Designing a nanobody against a SnoaL-like protein

The target is a SnoaL-like domain-containing protein from Betaproteobacteria. The binding site spans its N-terminal tail, the helix that follows and a neighbouring stretch of strand. The binder is a 118-residue nanobody, numbered sequentially along its chain rather than by an antibody scheme.

Target sequence: MASSPDSTYARQIGTYLQALERGDVAAICALFAPDAQIHSPFLGWMAPAPFFEKVAAASGQSRITPIDICVSITGARRATGYFVYDWGLKDGSVVTFECVDVFEFDEAGLIERMKIVYDTHPVRDAVGDKYA

Starting nanobody: QVQLVESGGGLVQAGGSLRLSCAASRSDINILFMGWYRQAPGKQRELVADISYGGRTAYADSVKGRFTIARDNAKNTAYLQMNSLKPEDTAVYYCNALILGRFAIDLWGQGTQVTVSS

The two are predicted to dock like this:
Amino acid sequence: MASSPDSTYARQIGTYLQALERGDVAAICALFAPDAQIHSPFLGWMAPAPFFEKVAAASGQSRITPIDICVSITGARRATGYFVYDWGLKDGSVVTFECVDVFEFDEAGLIERMKIVYDTHPVRDAVGDKYA
Amino acid sequence: QVQLVESGGGLVQAGGSLRLSCAASRSDINILFMGWYRQAPGKQRELVADISYGGRTAYADSVKGRFTIARDNAKNTAYLQMNSLKPEDTAVYYCNALILGRFAIDLWGQGTQVTVSS
């Protein structure tokens, strides 16, 4: 079966965002290749299962608001998801991120690399204001 | 709720042409991709063609040069022009729409039989 690489990637990203919102680690991990790696600003490179287990352990109820899905104009097996993540924590507080996740896919359409990009401005309190 | 309304299948002799249509029941939704998959008896469902909102197309190798997909975004309707049909094109053709809402959702039509006789 042949599938459009662009539509396959968009479908995978949509499925990922839905599973992320409900905290479904098994559904999330099913989208990743066995040797996949995730980069996040906070944890660096990690395998998917340990990464999303950490997220689930810290999470209460979350909401994902998709903005767009963008595909590569170069023909690379790469696409991005652009969304707002209202991340609910176990203590009931919410941390809001505007995220751009960059996904790279293998030939089978599984995610082999994901790089999480978000605005660090809301978390700068831990680092301090370097421009004051 | 969104439904896909399909039309245009049937029986045709080899070398002939058919045009499939697929209309979403609502025009106020964002459909990322519209397209067709087909499934012959005993075979897995395969992509035939799809088209993004912006007009980027993809085709299965087996149909390139013979099939053309187009869409009318104002009507959320896609069209598949199938020329130079071959017996191996015989299958049930399913319209698919990938919608971006709060979630990305695949919608499927009920399928349209295309039969190409020798």

All structures and outcomes here are computed predictions, and none has been checked by experiment. At the outset, the nanobody's CDR1 and CDR2 loops meet target D6 and S7, while CDR3 runs along the helix from target A10 to E21 and reaches the strand at target R63 and I64. Every substitution is in the nanobody, and each variant is compared with the working design, the best one so far.

1. Would you keep the variant with F103A and A104V, both in CDR3, or drop it? Keep it; predicted binding improves. F103 lies against target Q18 and E21, whereas alanine only grazes Q18 and P66. Valine at 104 retains alanine's contact with target G14, reaches P66 and I69, and hydrogen-bonds to Q18 through its backbone. It plausibly fills a nonpolar space between helix and strand, though the credit belongs to the pair. Both substitutions enter the working design.

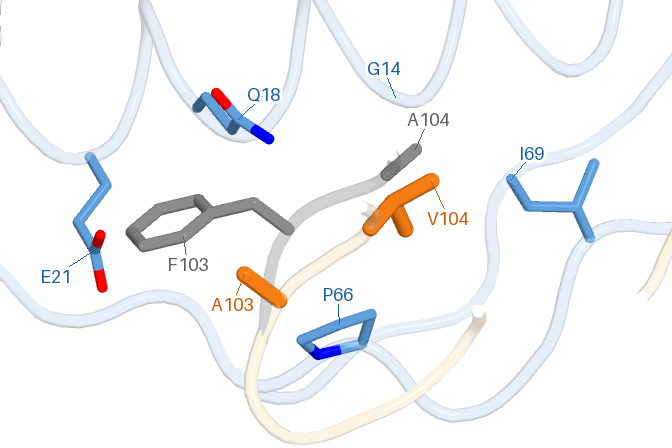
F103A and A104V near target G14, Q18, E21, P66 and I69, with old side chains gray, new ones orange and target residues blue. The close-ups each come from a single predicted structure, whose polar contacts are dashed; the discussion ignores those that don't recur across predictions.

2. How do F33Y in CDR1 and N96F in CDR3 affect affinity? They have no discernible predicted effect. Tyrosine covers target D6, S7 and A10 just as F33 does. Phenylalanine at 96 gives up asparagine's hydrogen bond to target R11 and merely brushes that residue, at no evident net cost. The working design is unchanged.

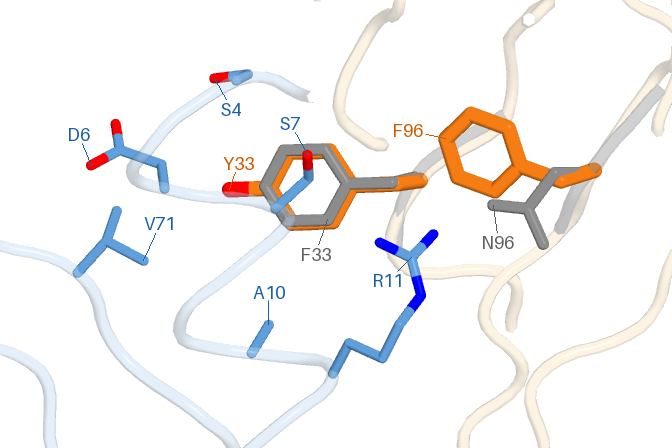
F33Y and N96F beside target D6, S7, A10 and R11.

3. If the binder carried Y59F in CDR2 and D106T in CDR3, would it bind more strongly? No, modelled binding stays about the same. Y59 has no lasting contact with the target, and phenylalanine only skims target M1. Threonine loses the salt bridge from D106 to target R11, which suggests that this charge pair contributes little here. Neither substitution is kept.

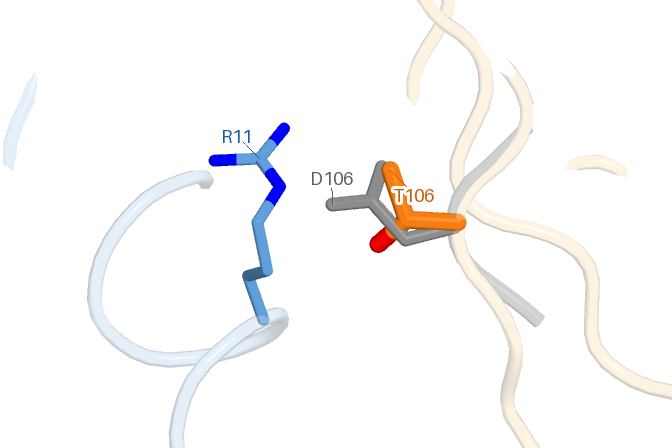
D106T next to target R11.

4. What do D50Y and A58L, both in CDR2, mean for target engagement? Much weaker engagement is predicted. D50 hydrogen-bonds to target S4 and S7, and A58 lightly touches S4. The variant cannot be placed reliably, so its contacts are unknown. Larger side chains may crowd the target's tail and disrupt those bonds, but either substitution could be responsible, and both are dropped.

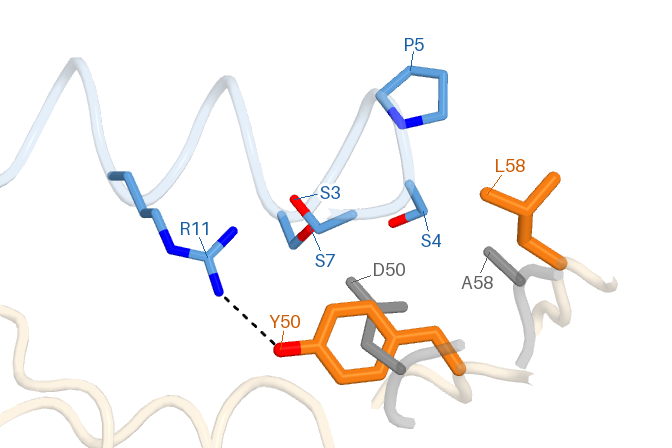
D50Y and A58L near target S3, S4, P5 and S7.

5. Is binding preserved, improved or reduced by D106N in CDR3? It is predicted to be preserved. Asparagine still rests against target R11, with a hydrogen bond replacing the salt bridge. As with threonine, the negative charge looks dispensable, but removing it brings no gain, so D106 stays.

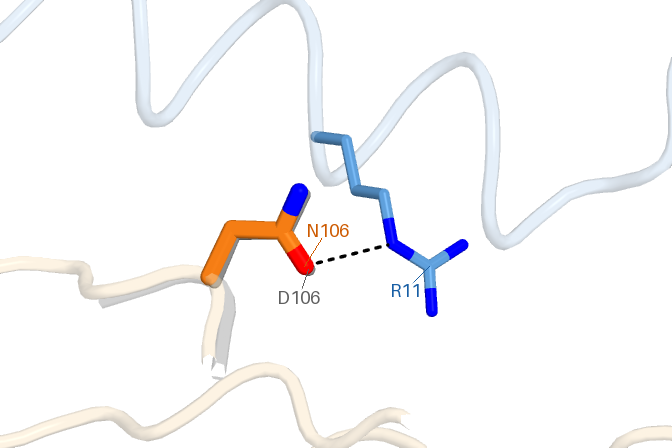
D106N alongside target R11.

6. Would you keep or drop the variant with N96Q and L98W in CDR3? Drop it; computed binding suffers badly. In the working design, N96 hydrogen-bonds to target R11 and L98 sits against target A10 and R11. No trustworthy arrangement emerges for the variant. Tryptophan may be too bulky to lie against the helix, although this pair cannot establish that.

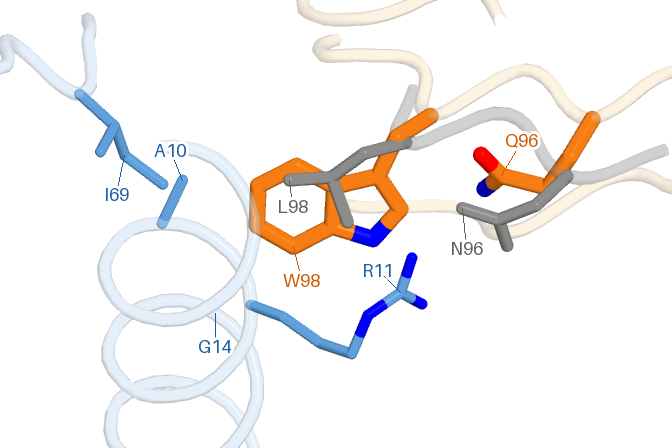
N96Q and L98W near target A10, R11, G14 and I69.

7. What does F33S in CDR1 do to affinity? Predicted affinity decreases. Serine forms a hydrogen bond to target S7 but gives up the ring's coverage of D6, S7 and A10, and binder L98 shifts from target A10 to S7. Since tyrosine is tolerated here, a broad aromatic surface seems to matter more than a small polar contact. F33 remains.

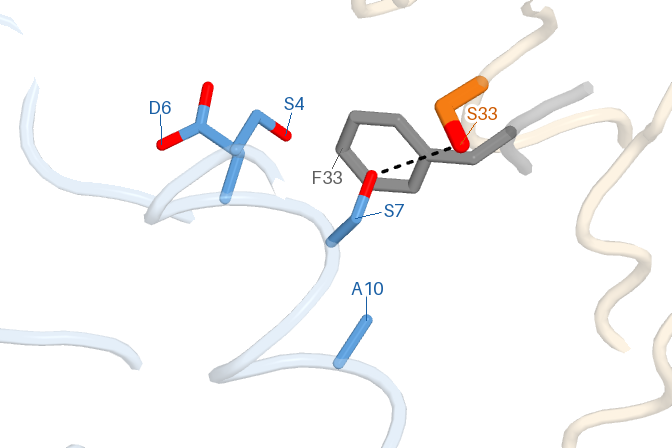
F33S beside target S4, D6, S7 and A10.

8. Would A58I in CDR2 with V104L in CDR3 strengthen binding? No, it is expected to weaken instead. Isoleucine at 58 settles against target P5, where alanine only brushes S4. Leucine at 104 contacts target R11 and G14 but loses valine's contacts with P66 and I69 and the backbone hydrogen bond to Q18. Binder L98 again moves from target A10 to S7. Leucine may fit between helix and strand less well, but the effects are not separated. Both are discarded.

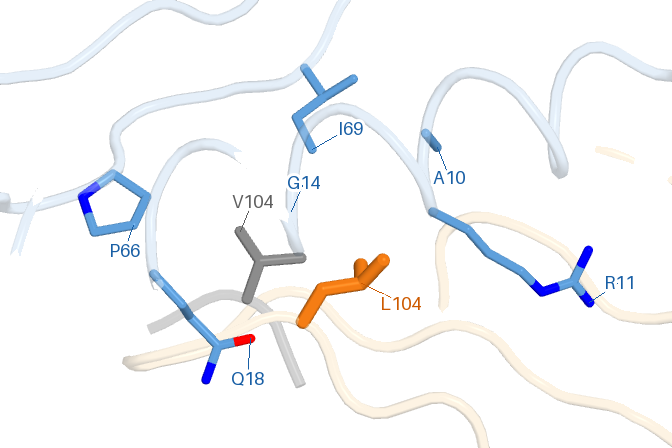
V104L among target R11, G14, Q18, P66 and I69.

9. What follows for target engagement from R56I in CDR2 and V104E in CDR3? Probably weaker engagement, according to the prediction. Isoleucine loses the salt bridge from R56 to target D6 and finds no stable replacement. Glutamate only grazes target Q18, abandoning valine's contacts with G14, P66 and I69. CDR3 rearranges, with L100 meeting target I69, I105 meeting G14 and the R102 backbone bonding to Q18. A charge probably suits valine's nonpolar niche poorly, though R56I may contribute. Neither is carried forward.

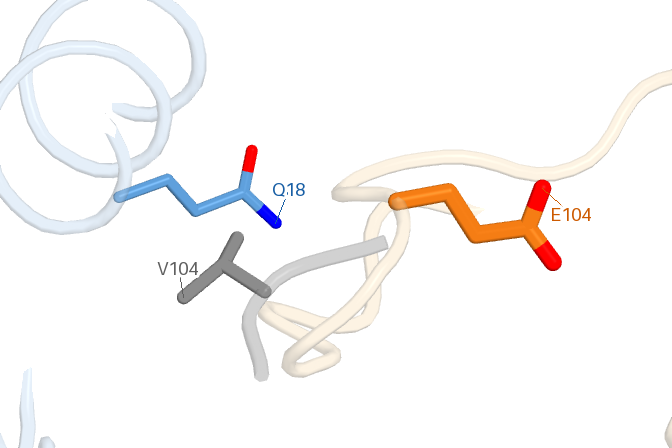
V104E near target Q18, with the old binder laid onto the new pose.

10. Does L98F in CDR3 preserve, improve or reduce binding? It sharply reduces predicted binding. Phenylalanine lies against the same target residues as leucine, A10 and R11, so the contacts do not explain the loss. A rigid ring may fit the helix less well than leucine's branched chain. This substitution comes alone, so position 98 is itself sensitive, and leucine stays.

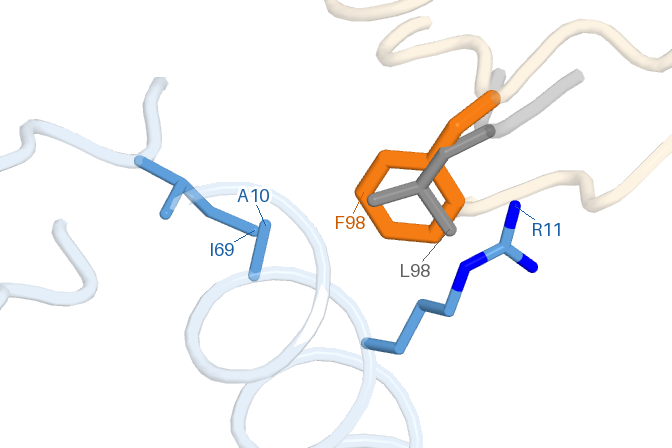
L98F beside target A10, R11 and I69.

11. Would you keep the R56L variant, changed in CDR2, or drop it? Keep it; modelled binding improves. The salt bridge to target D6 disappears, leucine lightly touches target D6, V71 and S72, and binder L98 loses contact with target A10. These contacts offer no clear reason for the gain. The salt bridge is evidently dispensable, which makes V104E the likelier culprit in variant 9, although isoleucine need not behave like leucine. R56L joins the working design.

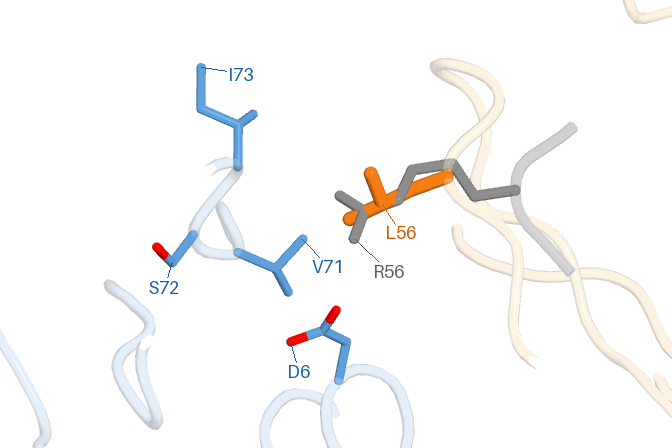
R56L near target D6, V71, S72 and I73.

12. How does affinity respond to N96G and L98Y in CDR3? Predicted affinity falls steeply. Glycine loses what is now only a faint contact between N96 and target R11. Tyrosine keeps leucine's contact with R11, adds target A10 and hydrogen-bonds to its backbone, while binder F33 also reaches A10. However, binder Y37 loses its hydrogen bond to target S3, and binder A103 leaves Q18. The result fits a poor tolerance for rings at 98, with glycine's share unknown. The variant is set aside.

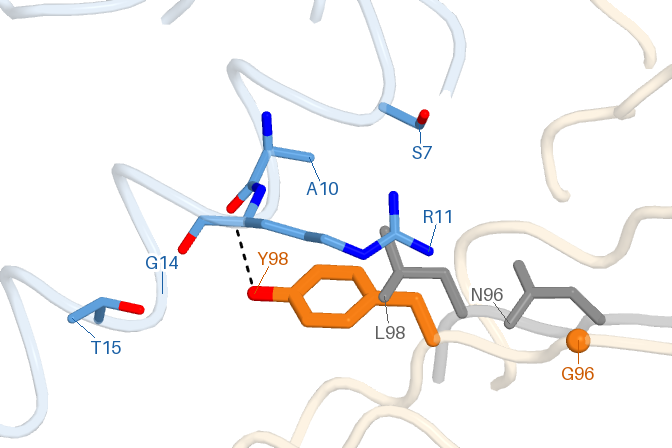
N96G and L98Y near target S7, A10, R11 and G14.

13. If the binder carried L100I in CDR3, would binding get stronger? No, it is predicted to weaken. Isoleucine keeps leucine's contacts with target P66 and D68 and adds I67, but the rest of the interface shifts. Binder Y37 switches its hydrogen bond from target S3 to R11, binder L47 slides from S4 to P5, and binder F33 gains A10. Binder D50 loses its bond to target S4. Branching closer to the backbone may nudge the nanobody out of register with the target's tail. L100 is retained.

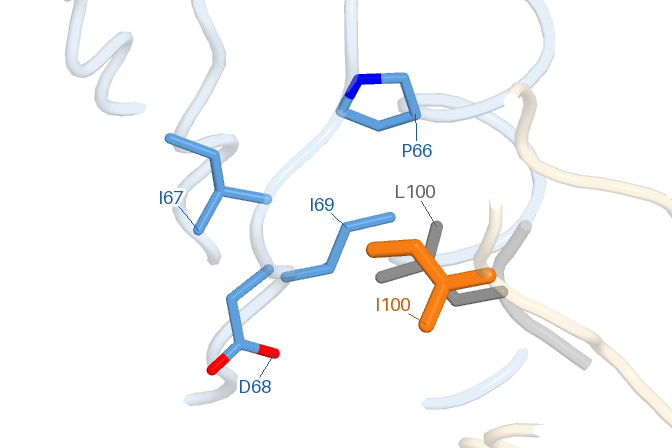
L100I against target P66, I67, D68 and I69.

14. What is the consequence of N96D and L98N in CDR3 for target engagement? Engagement is expected to be far weaker. N96 brushes target R11 and L98 rests against it, but the variant has no dependable modelled position. Asparagine removes leucine's nonpolar surface, a plausible cause given how sensitive position 98 is, although the aspartate is not tested separately. The working design stands.

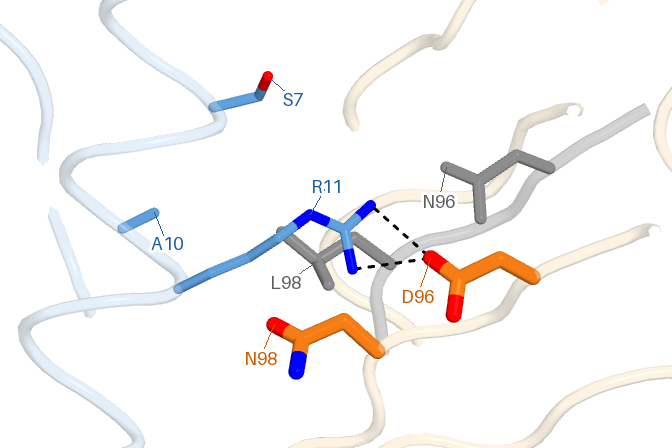
N96D and L98N near target S7, A10 and R11.

15. Is binding preserved, improved or reduced following L32Y in CDR1 and D50T in CDR2? It is greatly reduced in the prediction. L32 makes a nonpolar contact with target I69, and D50 bonds to target S4 and S7. The variant's placement is too uncertain to show what replaces them. This is another large loss involving D50, but the bulkier tyrosine could also be responsible. Both are dropped.

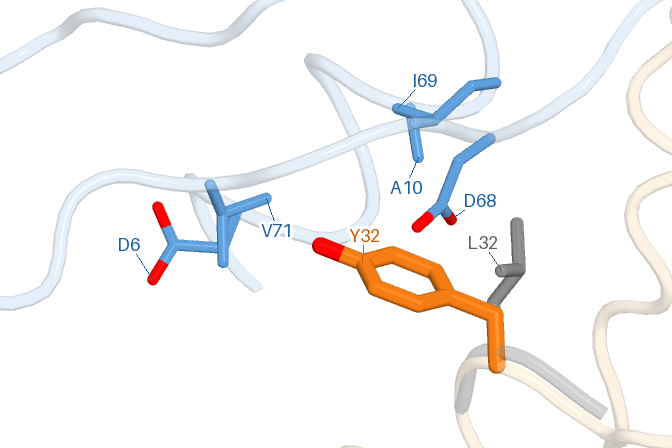
L32Y near target D6, A10, D68, I69 and V71, with the variant laid onto the earlier design's pose.

16. Would you keep the variant with N96D and I105T in CDR3, or drop it? Keep it; computed binding improves. Aspartate turns a glancing contact with target R11 into a salt bridge, while neither isoleucine nor threonine at 105 touches the target consistently. The charge pair is the likelier source of the gain, though it is not isolated. Its success beside L98 also points to L98N as the problem in variant 14. Both substitutions are adopted.

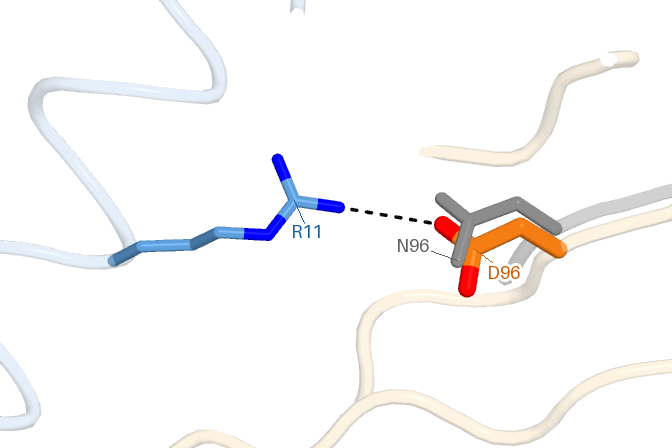
N96D next to target R11.

The best design overall is variant 16, which carries R56L, N96D, F103A, A104V and I105T. It is predicted to bind far better than the starting nanobody, with a confidently modelled interface.

Final nanobody: QVQLVESGGGLVQAGGSLRLSCAASRSDINILFMGWYRQAPGKQRELVADISYGGLTAYADSVKGRFTIARDNAKNTAYLQMNSLKPEDTAVYYCDALILGRAVTDLWGQGTQVTVSS

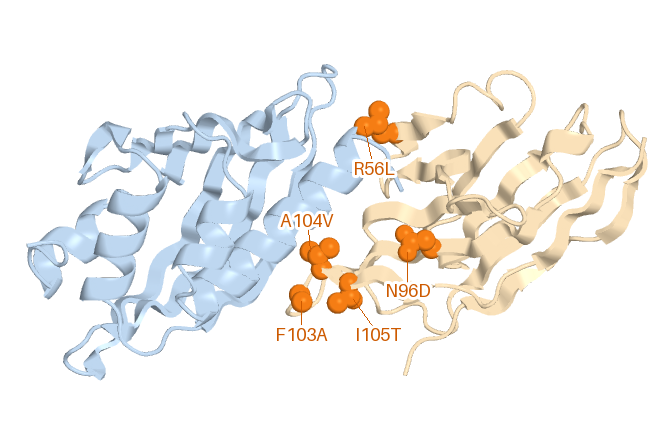
The whole final complex, with the target pale blue, the binder pale orange and side chains that differ from the start as orange spheres.

Along the target's helix, the predictions favor leucine at binder position 98, against target R11, with an aspartate at 96 to pair with the same arginine. They also favor an aromatic ring at 33 over target D6 and S7, and a compact valine at 104 over target G14, accompanied by alanine at 103. On the strand, they prefer leucine to isoleucine at 100, against target P66 and D68.

Binder D50, which bonds to target S4 and S7, and binder L32, against target I69, are best left alone, though both are only changed in pairs. Binder R102 pairs with target E21, and framework residues Y37, R45, L47 and W108 hold the target's tail, but no variant tests them.

The predictions do not reward every salt bridge: leucine outperforms arginine at 56, and 106 can lose its charge. They argue most strongly against rings or asparagine at 98. Also avoid serine at 33 and, on the evidence of paired substitutions, longer or charged side chains at 104.